Scientist: Which surface of the target, Elongin-B from Neoptera, does this 70-residue minibinder cover?

The target sequence is MMDVFLMIRRKKLTIFTDAKDTTTVLELKKMIEGILKVPPPSQMLFNKDSQLMEDEKTLAEYGLTSATAKAQSPAPIGLALRKENGEFEALDLTPYSAPPDLPDVMKSQETNGQEQMDQH

The starting binder is MRIVVIILDEDEGEIFAKPFGGPIETIRLLFDAAKRLVEKEFPPETRERLLEKLDRAEMEMLLKELRENQ

Backbone model:
Amino acid sequence: MMDVFLMIRRKKLTIFTDAKDTTTVLELKKMIEGILKVPPPSQMLFNKDSQLMEDEKTLAEYGLTSATAKAQSPAPIGLALRKENGEFEALDLTPYSAPPDLPDVMKSQETNGQEQMDQH
Amino acid sequence: MRIVVIILDEDEGEIFAKPFGGPIETIRLLFDAAKRLVEKEFPPETRERLLEKLDRAEMEMLLKELRENQ
């Protein structure tokens, strides 16, 4: 029974937590339920290869071990939730905004004395 | 065993470092991972604010854990 470190992501939400390699996918969904108030049947979890993770299997069965899910490099797990219409949303890991490649002059003029606009 | 949970939400700018607790070393390691993510992937305009929130949340969680184990 070994510690594994996880980074659970959905859109712009990231949850950092630890678990054991013997933790089941269902147990992980119950932890998420305590945080997000979403019951396990309304959750889908995906490993780094976008494989749907099955409730009865352990994290180790998906290759999540102390060697691959380290505290310095937590293993990513995707989360998708059931929508109001009863269908699951697509797995969507919205990237955080990257700085534009634009010249510094434009960037400096935009930010002087004003709130940062989230254009570009 | 207690679970350490650190939550980052860019849209809300909130960090929910809820006190599920855990070993002191685990708390420190997970907060270090969260800070690295913020430094690497968050926009510059929010980066400093989020790092300050992470530092405060880490301190609060560590102090809570120390009190409960004293």

Colleague: It covers an exposed strand edge and the patches on either side. The binder's first strand pairs with that edge, and its first helix lies across the neighbouring sheet. All structures and binding effects here are computed and would need confirming by experiment.

Scientist: Would Val5Lys, Glu10Leu and Ala34Leu make the binder better?

Colleague: Probably not; it looks far worse, so the start remains our reference. Originally Val5 touches target Ile35, Glu10 target Lys12, and Ala34 target Phe16. The mutant has no reliable placement. A charge beside a hydrophobic residue or crowding under the helix could be responsible.

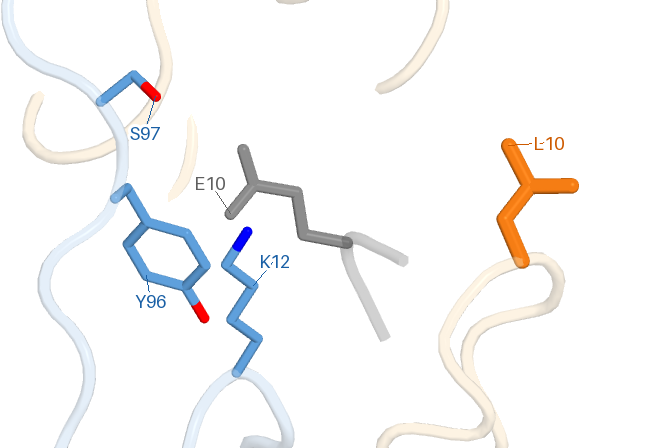
Glu10Leu in an overlay near target Lys12, Tyr96 and Ser97, with the old side chain gray, the new orange and target residues blue. Here and below, any dashes link polar atoms that lie close in one sampled model; a bond that most other predictions lack is treated as absent in the text.

Scientist: Does Leu37Phe weaken or strengthen the binder's grip?

Colleague: It strengthens the predicted grip and becomes the reference. On the first helix, Leu37 meets target Thr14, Phe16 and Tyr96. Phenylalanine keeps these and adds target Met7, though binder Ile6 stops packing against target Phe16. The larger, flat ring probably fills this partly aromatic patch better.

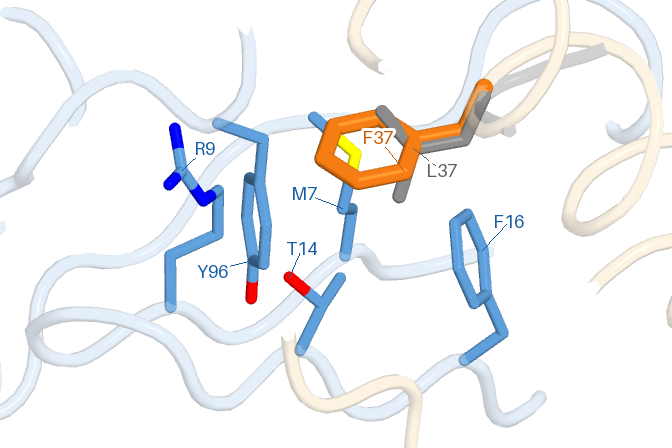
Leu37Phe in an overlay with target Met7, Thr14, Phe16 and Tyr96.

Scientist: What do Val5Met, Leu8His and Leu30Val do to affinity?

Colleague: They lower predicted affinity sharply. On the strand, Met5 gains a backbone hydrogen bond and packing with target Phe16, while His8, like the leucine, only grazes target Lys12 and Leu13. On the helix, Val30 keeps target Phe5 and Phe16 but loses Thr17. These modest shifts don't explain so large a drop.

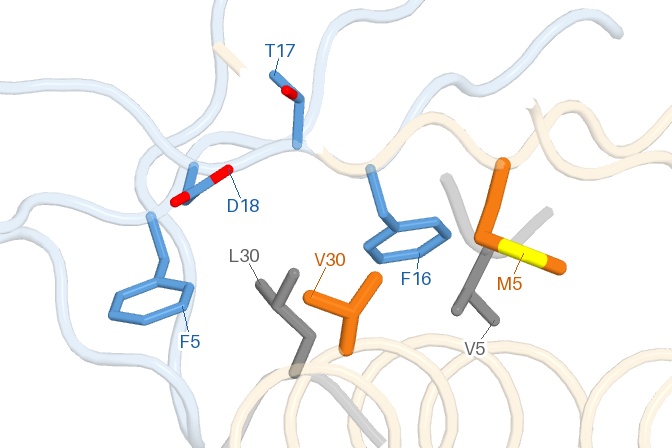
Val5Met and Leu30Val with target Phe5, Phe16, Thr17 and Asp18.

Scientist: Do Ile3His, Ala33Trp and Glu41Gln improve binding, or are they a liability?

Colleague: Together they're a predicted liability. Position 3 stays marginal. Trp33 adds target Ala71 to alanine's contacts with Phe16 and Pro74, while Gln41 loses a backbone bond to target Ser97 and loosens from Tyr96. Binder Phe37 also loses target Thr14, so the bulky tryptophan may be displacing the helix.

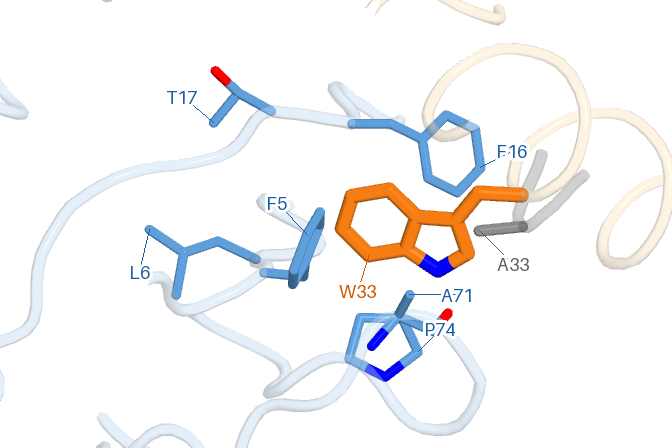
Ala33Trp with target Phe5, Phe16, Ala71 and Pro74.

Scientist: With Glu39Arg, would the binder hold on more firmly?

Colleague: No, the modelled hold is about as firm as before. Neither side chain at this helix position makes lasting contact with the target, which probably explains why reversing the charge matters little.

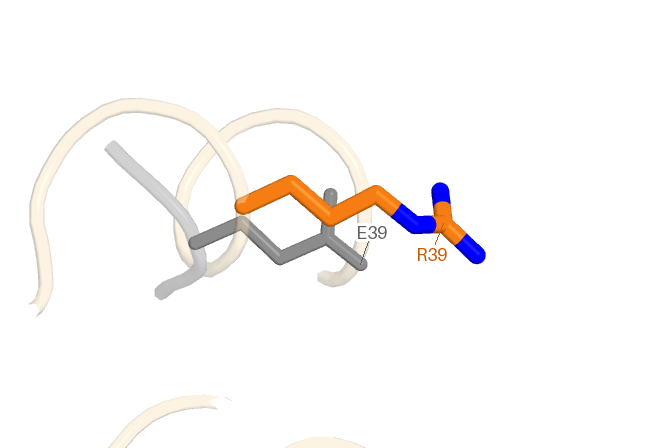
Glu39Arg, with no target residue close enough to draw.

Scientist: Is the mutant with Asp9Leu, Phe16Tyr and Leu30Gly worse at binding than the reference?

Colleague: Yes, it's predicted to be far worse, with no dependable bound structure. In the reference, Asp9 skims target Lys12, and the binder's own Phe16 has no stable target contact. Leu30 rests on target Phe5, Phe16 and Thr17. Glycine removes that packing and tends to destabilize helices, making it the likeliest cause, though it isn't isolated.

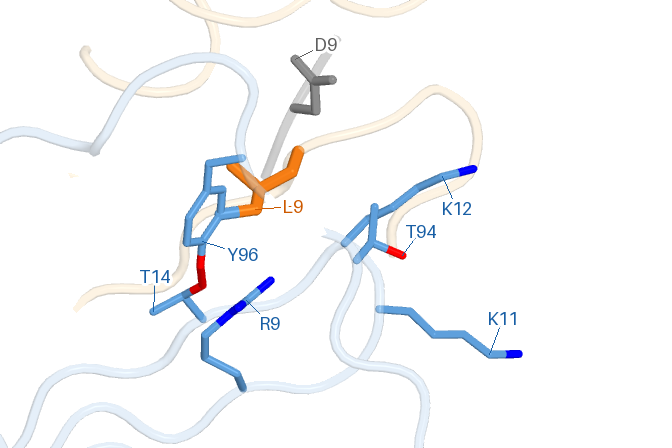
Asp9Leu with target Arg9, Lys12, Thr14 and Tyr96.

Scientist: Would Ile3Tyr make the binder better?

Colleague: Probably not; it looks unchanged. Early in the first strand, Ile3 brushes target Thr17, and tyrosine merely brushes Phe16 and Asp18 as well, finding no snug fit. Binder Lys18 also comes near the like charge of target Lys37.

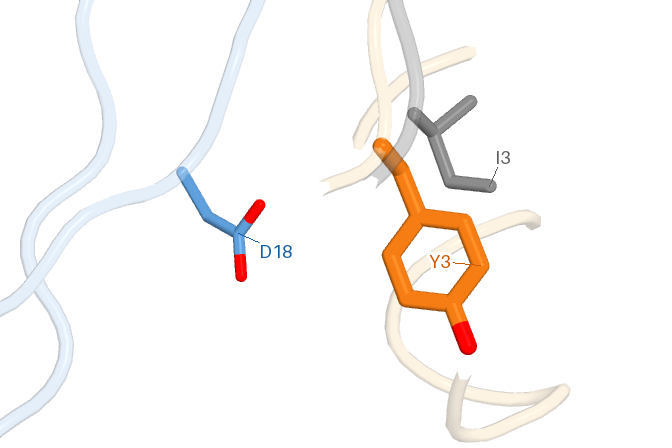
Ile3Tyr beside target Asp18.

Scientist: Do Asp11Thr and Phe37Gly weaken or strengthen the grip?

Colleague: They greatly weaken the predicted grip, leaving no trustworthy placement. Loop residue Asp11 has no steady partner in the reference, whereas Phe37 covers target Met7, Thr14, Phe16 and Tyr96. Stripping that ring from the helix probably does most of the damage.

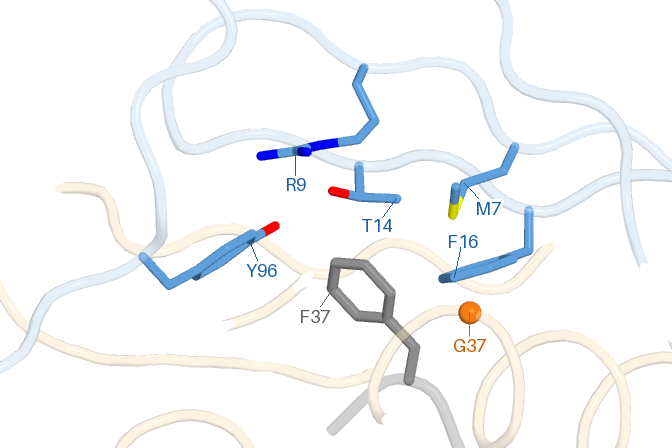
Phe37Gly with target Met7, Thr14, Phe16 and Tyr96.

Scientist: What do Ile3Tyr, Asp9Asn and Lys18Glu do to affinity?

Colleague: Nothing meaningful; computed affinity holds steady. Tyr3 now reaches target Met31, Asn9 skims target Lys12 as aspartate does, and Glu18, on the second strand, gives up a faint contact with target Ile35. The added packing is apparently too small to matter, or is offset.

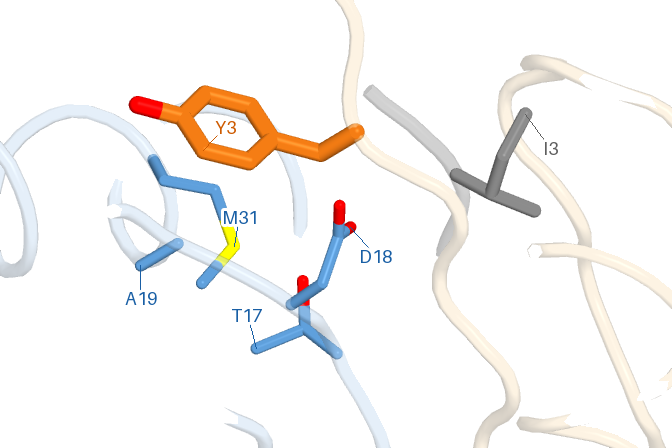
Ile3Tyr with target Thr17, Asp18, Ala19 and Met31.

Scientist: Does Glu41Gln alone improve binding, or is it a liability?

Colleague: Neither; it's predicted to be neutral. Glutamine loses the backbone bond to target Ser97 but still lies against Tyr96, so the charge seems dispensable. That points toward Ile3His or Ala33Trp as the trouble in the earlier combination.

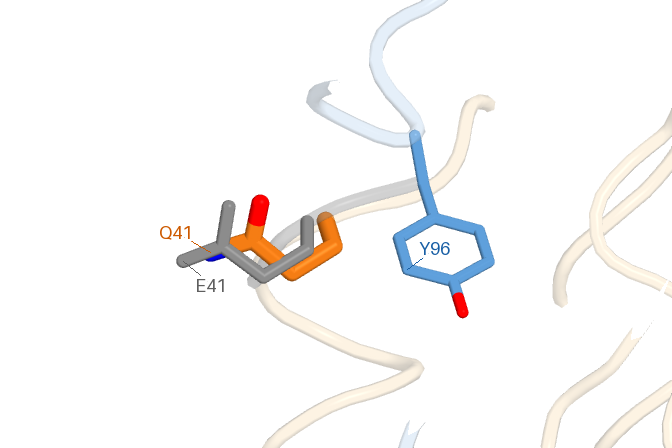
Glu41Gln beside target Tyr96.

Scientist: With Leu8Ile and Leu30Val, would the binder hold on more firmly?

Colleague: Yes, more firmly by prediction, and both enter the reference. Where Leu8 only grazes the target, Ile8 forms a backbone hydrogen bond with target Thr14. Beta-branched side chains favor strands, which may steady the pairing. Val30 retains leucine's contacts with target Phe5, Phe16 and Thr17, so valine alone is unlikely to explain the earlier drop alongside Val5Met and Leu8His.

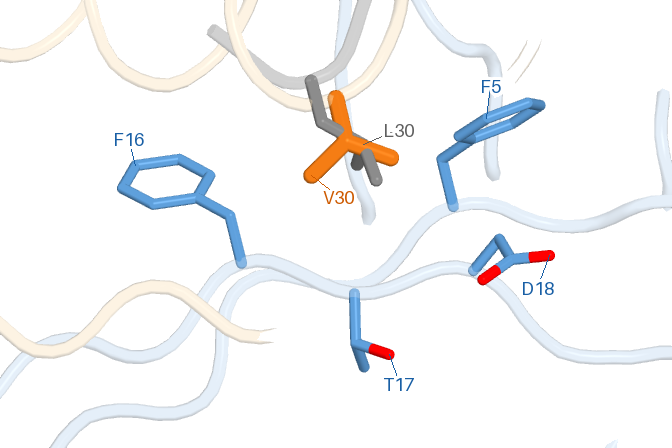
Leu30Val with target Phe5, Phe16, Thr17 and Asp18.

Scientist: Is the mutant with Thr26Lys and Ala33Ile worse than the reference?

Colleague: Yes, its predicted binding is worse. Loop residue Thr26 touches target Asp18; lysine forms salt bridges with target Asp3 and Asp18 but approaches Lys20. Ile33 adds target Phe5 and Ala71, while binder Arg36 loses its packing against target Gln72. Charge repulsion or crowding under the helix may outweigh the new contacts.

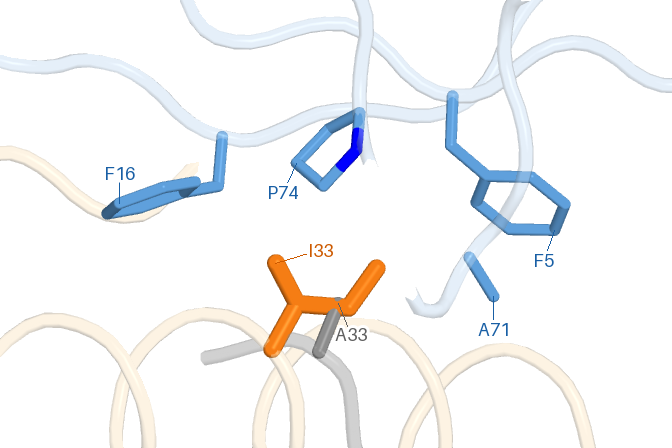
Ala33Ile with target Phe5, Phe16, Ala71 and Pro74.

Scientist: Would Ile3His, Asp9Glu and Ala34Thr make the binder better?

Colleague: Probably not; it looks worse. His3 loses isoleucine's backbone hydrogen bond to target Asp18, and position 9 stays peripheral. Thr34 still meets target Phe16, but binder Ala33 loses that ring, and binder Arg36 loses its bond to target Ala71. Threonine may sit awkwardly in the helix, though histidine could share the blame.

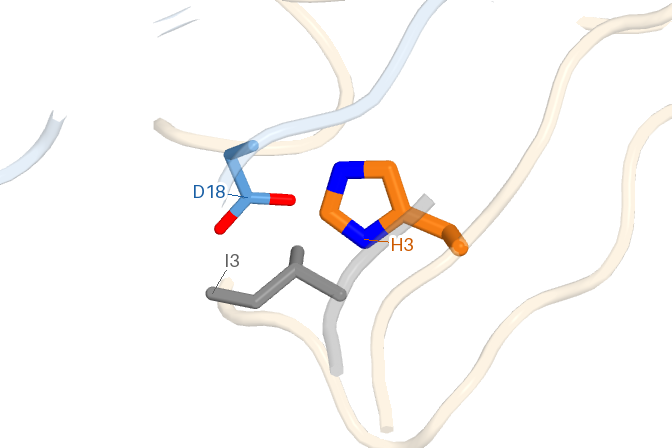
Ile3His beside target Asp18.

Scientist: Do Ile3Trp, Thr26Asn and Glu39Arg weaken or strengthen the grip?

Colleague: They strengthen the modelled grip, and this mutant becomes the reference. Trp3 trades the bond to target Asp18 for packing against target Ala19, Glu27, Leu28 and Met31, its broad ring spanning strand and helix. Asn26 hydrogen-bonds to target Asp3 and Asp18 without adding charge, and binder Asp11 gains contact with target Lys12. Arg39 still has no partner, so the other two mutations probably supply the gain.

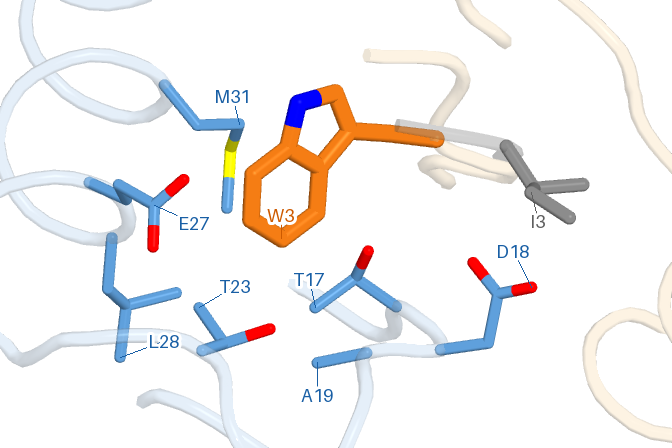
Ile3Trp with target Ala19, Thr23, Glu27, Leu28 and Met31.

Scientist: What do Ile7Leu, Asp11Ser and Ala33Asn do to affinity?

Colleague: Nothing meaningful is predicted, so the reference stays. Leu7 covers target Leu13, Ile15 and Ile35 just as isoleucine does. Ser11 loses a salt bridge with target Lys12. Asn33 bonds to the backbone of target Ala71 while binder Arg36 lets go of it, possibly an even trade.

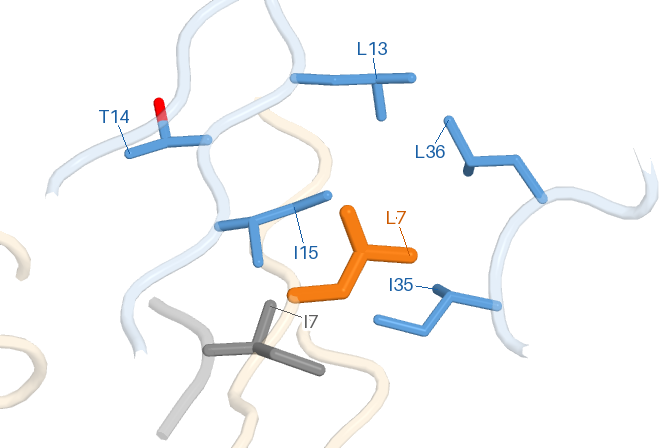
Ile7Leu with target Leu13, Ile15 and Ile35.

Scientist: Do Val4Ile, Leu29Asp and Phe42Val improve binding, or are they a liability?

Colleague: They improve predicted binding and are kept. On the strand, Ile4 retains backbone bonds to target Thr17 and Asp18. On the helix, Asp29 meets target Phe5 and Ala71 as leucine does, and loop position 42 remains unengaged. Binder Asp9 gains target Leu13, while binder Asp11 loses its salt bridge and Ala33 loses target Pro74. These contacts don't clearly explain the improvement.

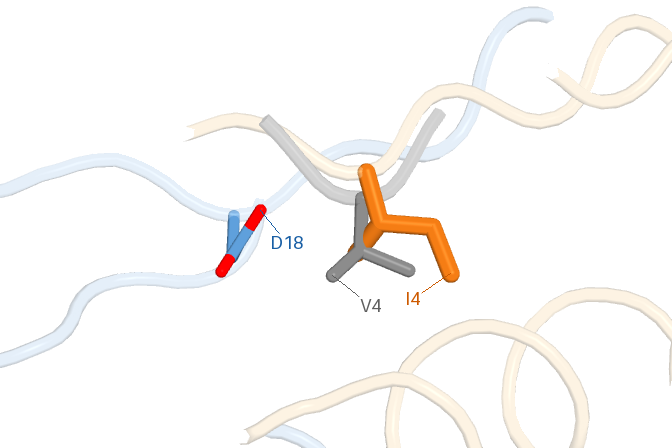
Val4Ile beside target Asp18.

Scientist: Which design is best overall?

Colleague: That mutant, carrying Ile3Trp, Val4Ile, Leu8Ile, Thr26Asn, Leu29Asp, Leu30Val, Leu37Phe, Glu39Arg and Phe42Val. It is predicted to bind far better than the start, with a confidently modelled interface.

Its sequence is MRWIVIIIDEDEGEIFAKPFGGPIENIRDVFDAAKRFVRKEVPPETRERLLEKLDRAEMEMLLKELRENQ

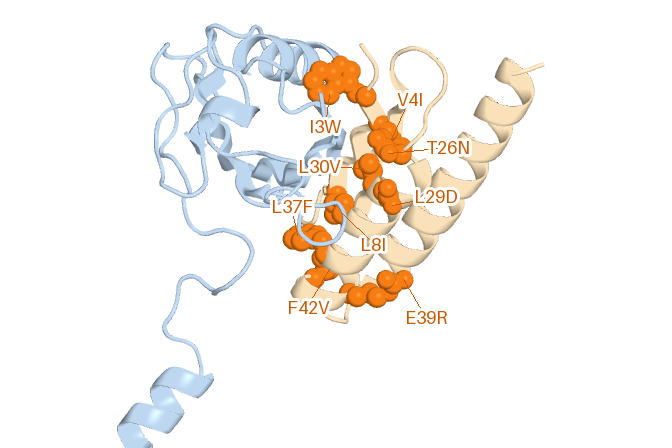
The whole final complex, with the target pale blue, the binder pale orange and side chains that differ from the start as orange spheres.

Scientist: What does this target want from a binder?

Colleague: The predictions favor a strand whose positions 4, 6 and 8, all beta-branched here, make backbone bonds along target Thr14 to Asp18. Hydrophobic residues at binder positions 5 and 7 cover the patch around target Ile35, and tryptophan at 3 reaches target Leu28 and Met31.

On the binder's helix, they favor phenylalanine at 37 against target Phe16 and Tyr96, an aliphatic residue at 30, and alanines at 33 and 34, although asparagine seems tolerated at 33. A neutral hydrogen-bond donor at loop position 26 appears to suit target Asp3 and Asp18. Charge at binder positions 39 and 41 matters little.

The changes to avoid are inferred from combined mutations, so they are less certain: glycine at 30 or 37, bulky or beta-branched residues at 33 or 34, lysine at 5 or 26, and histidine at 3 or 8.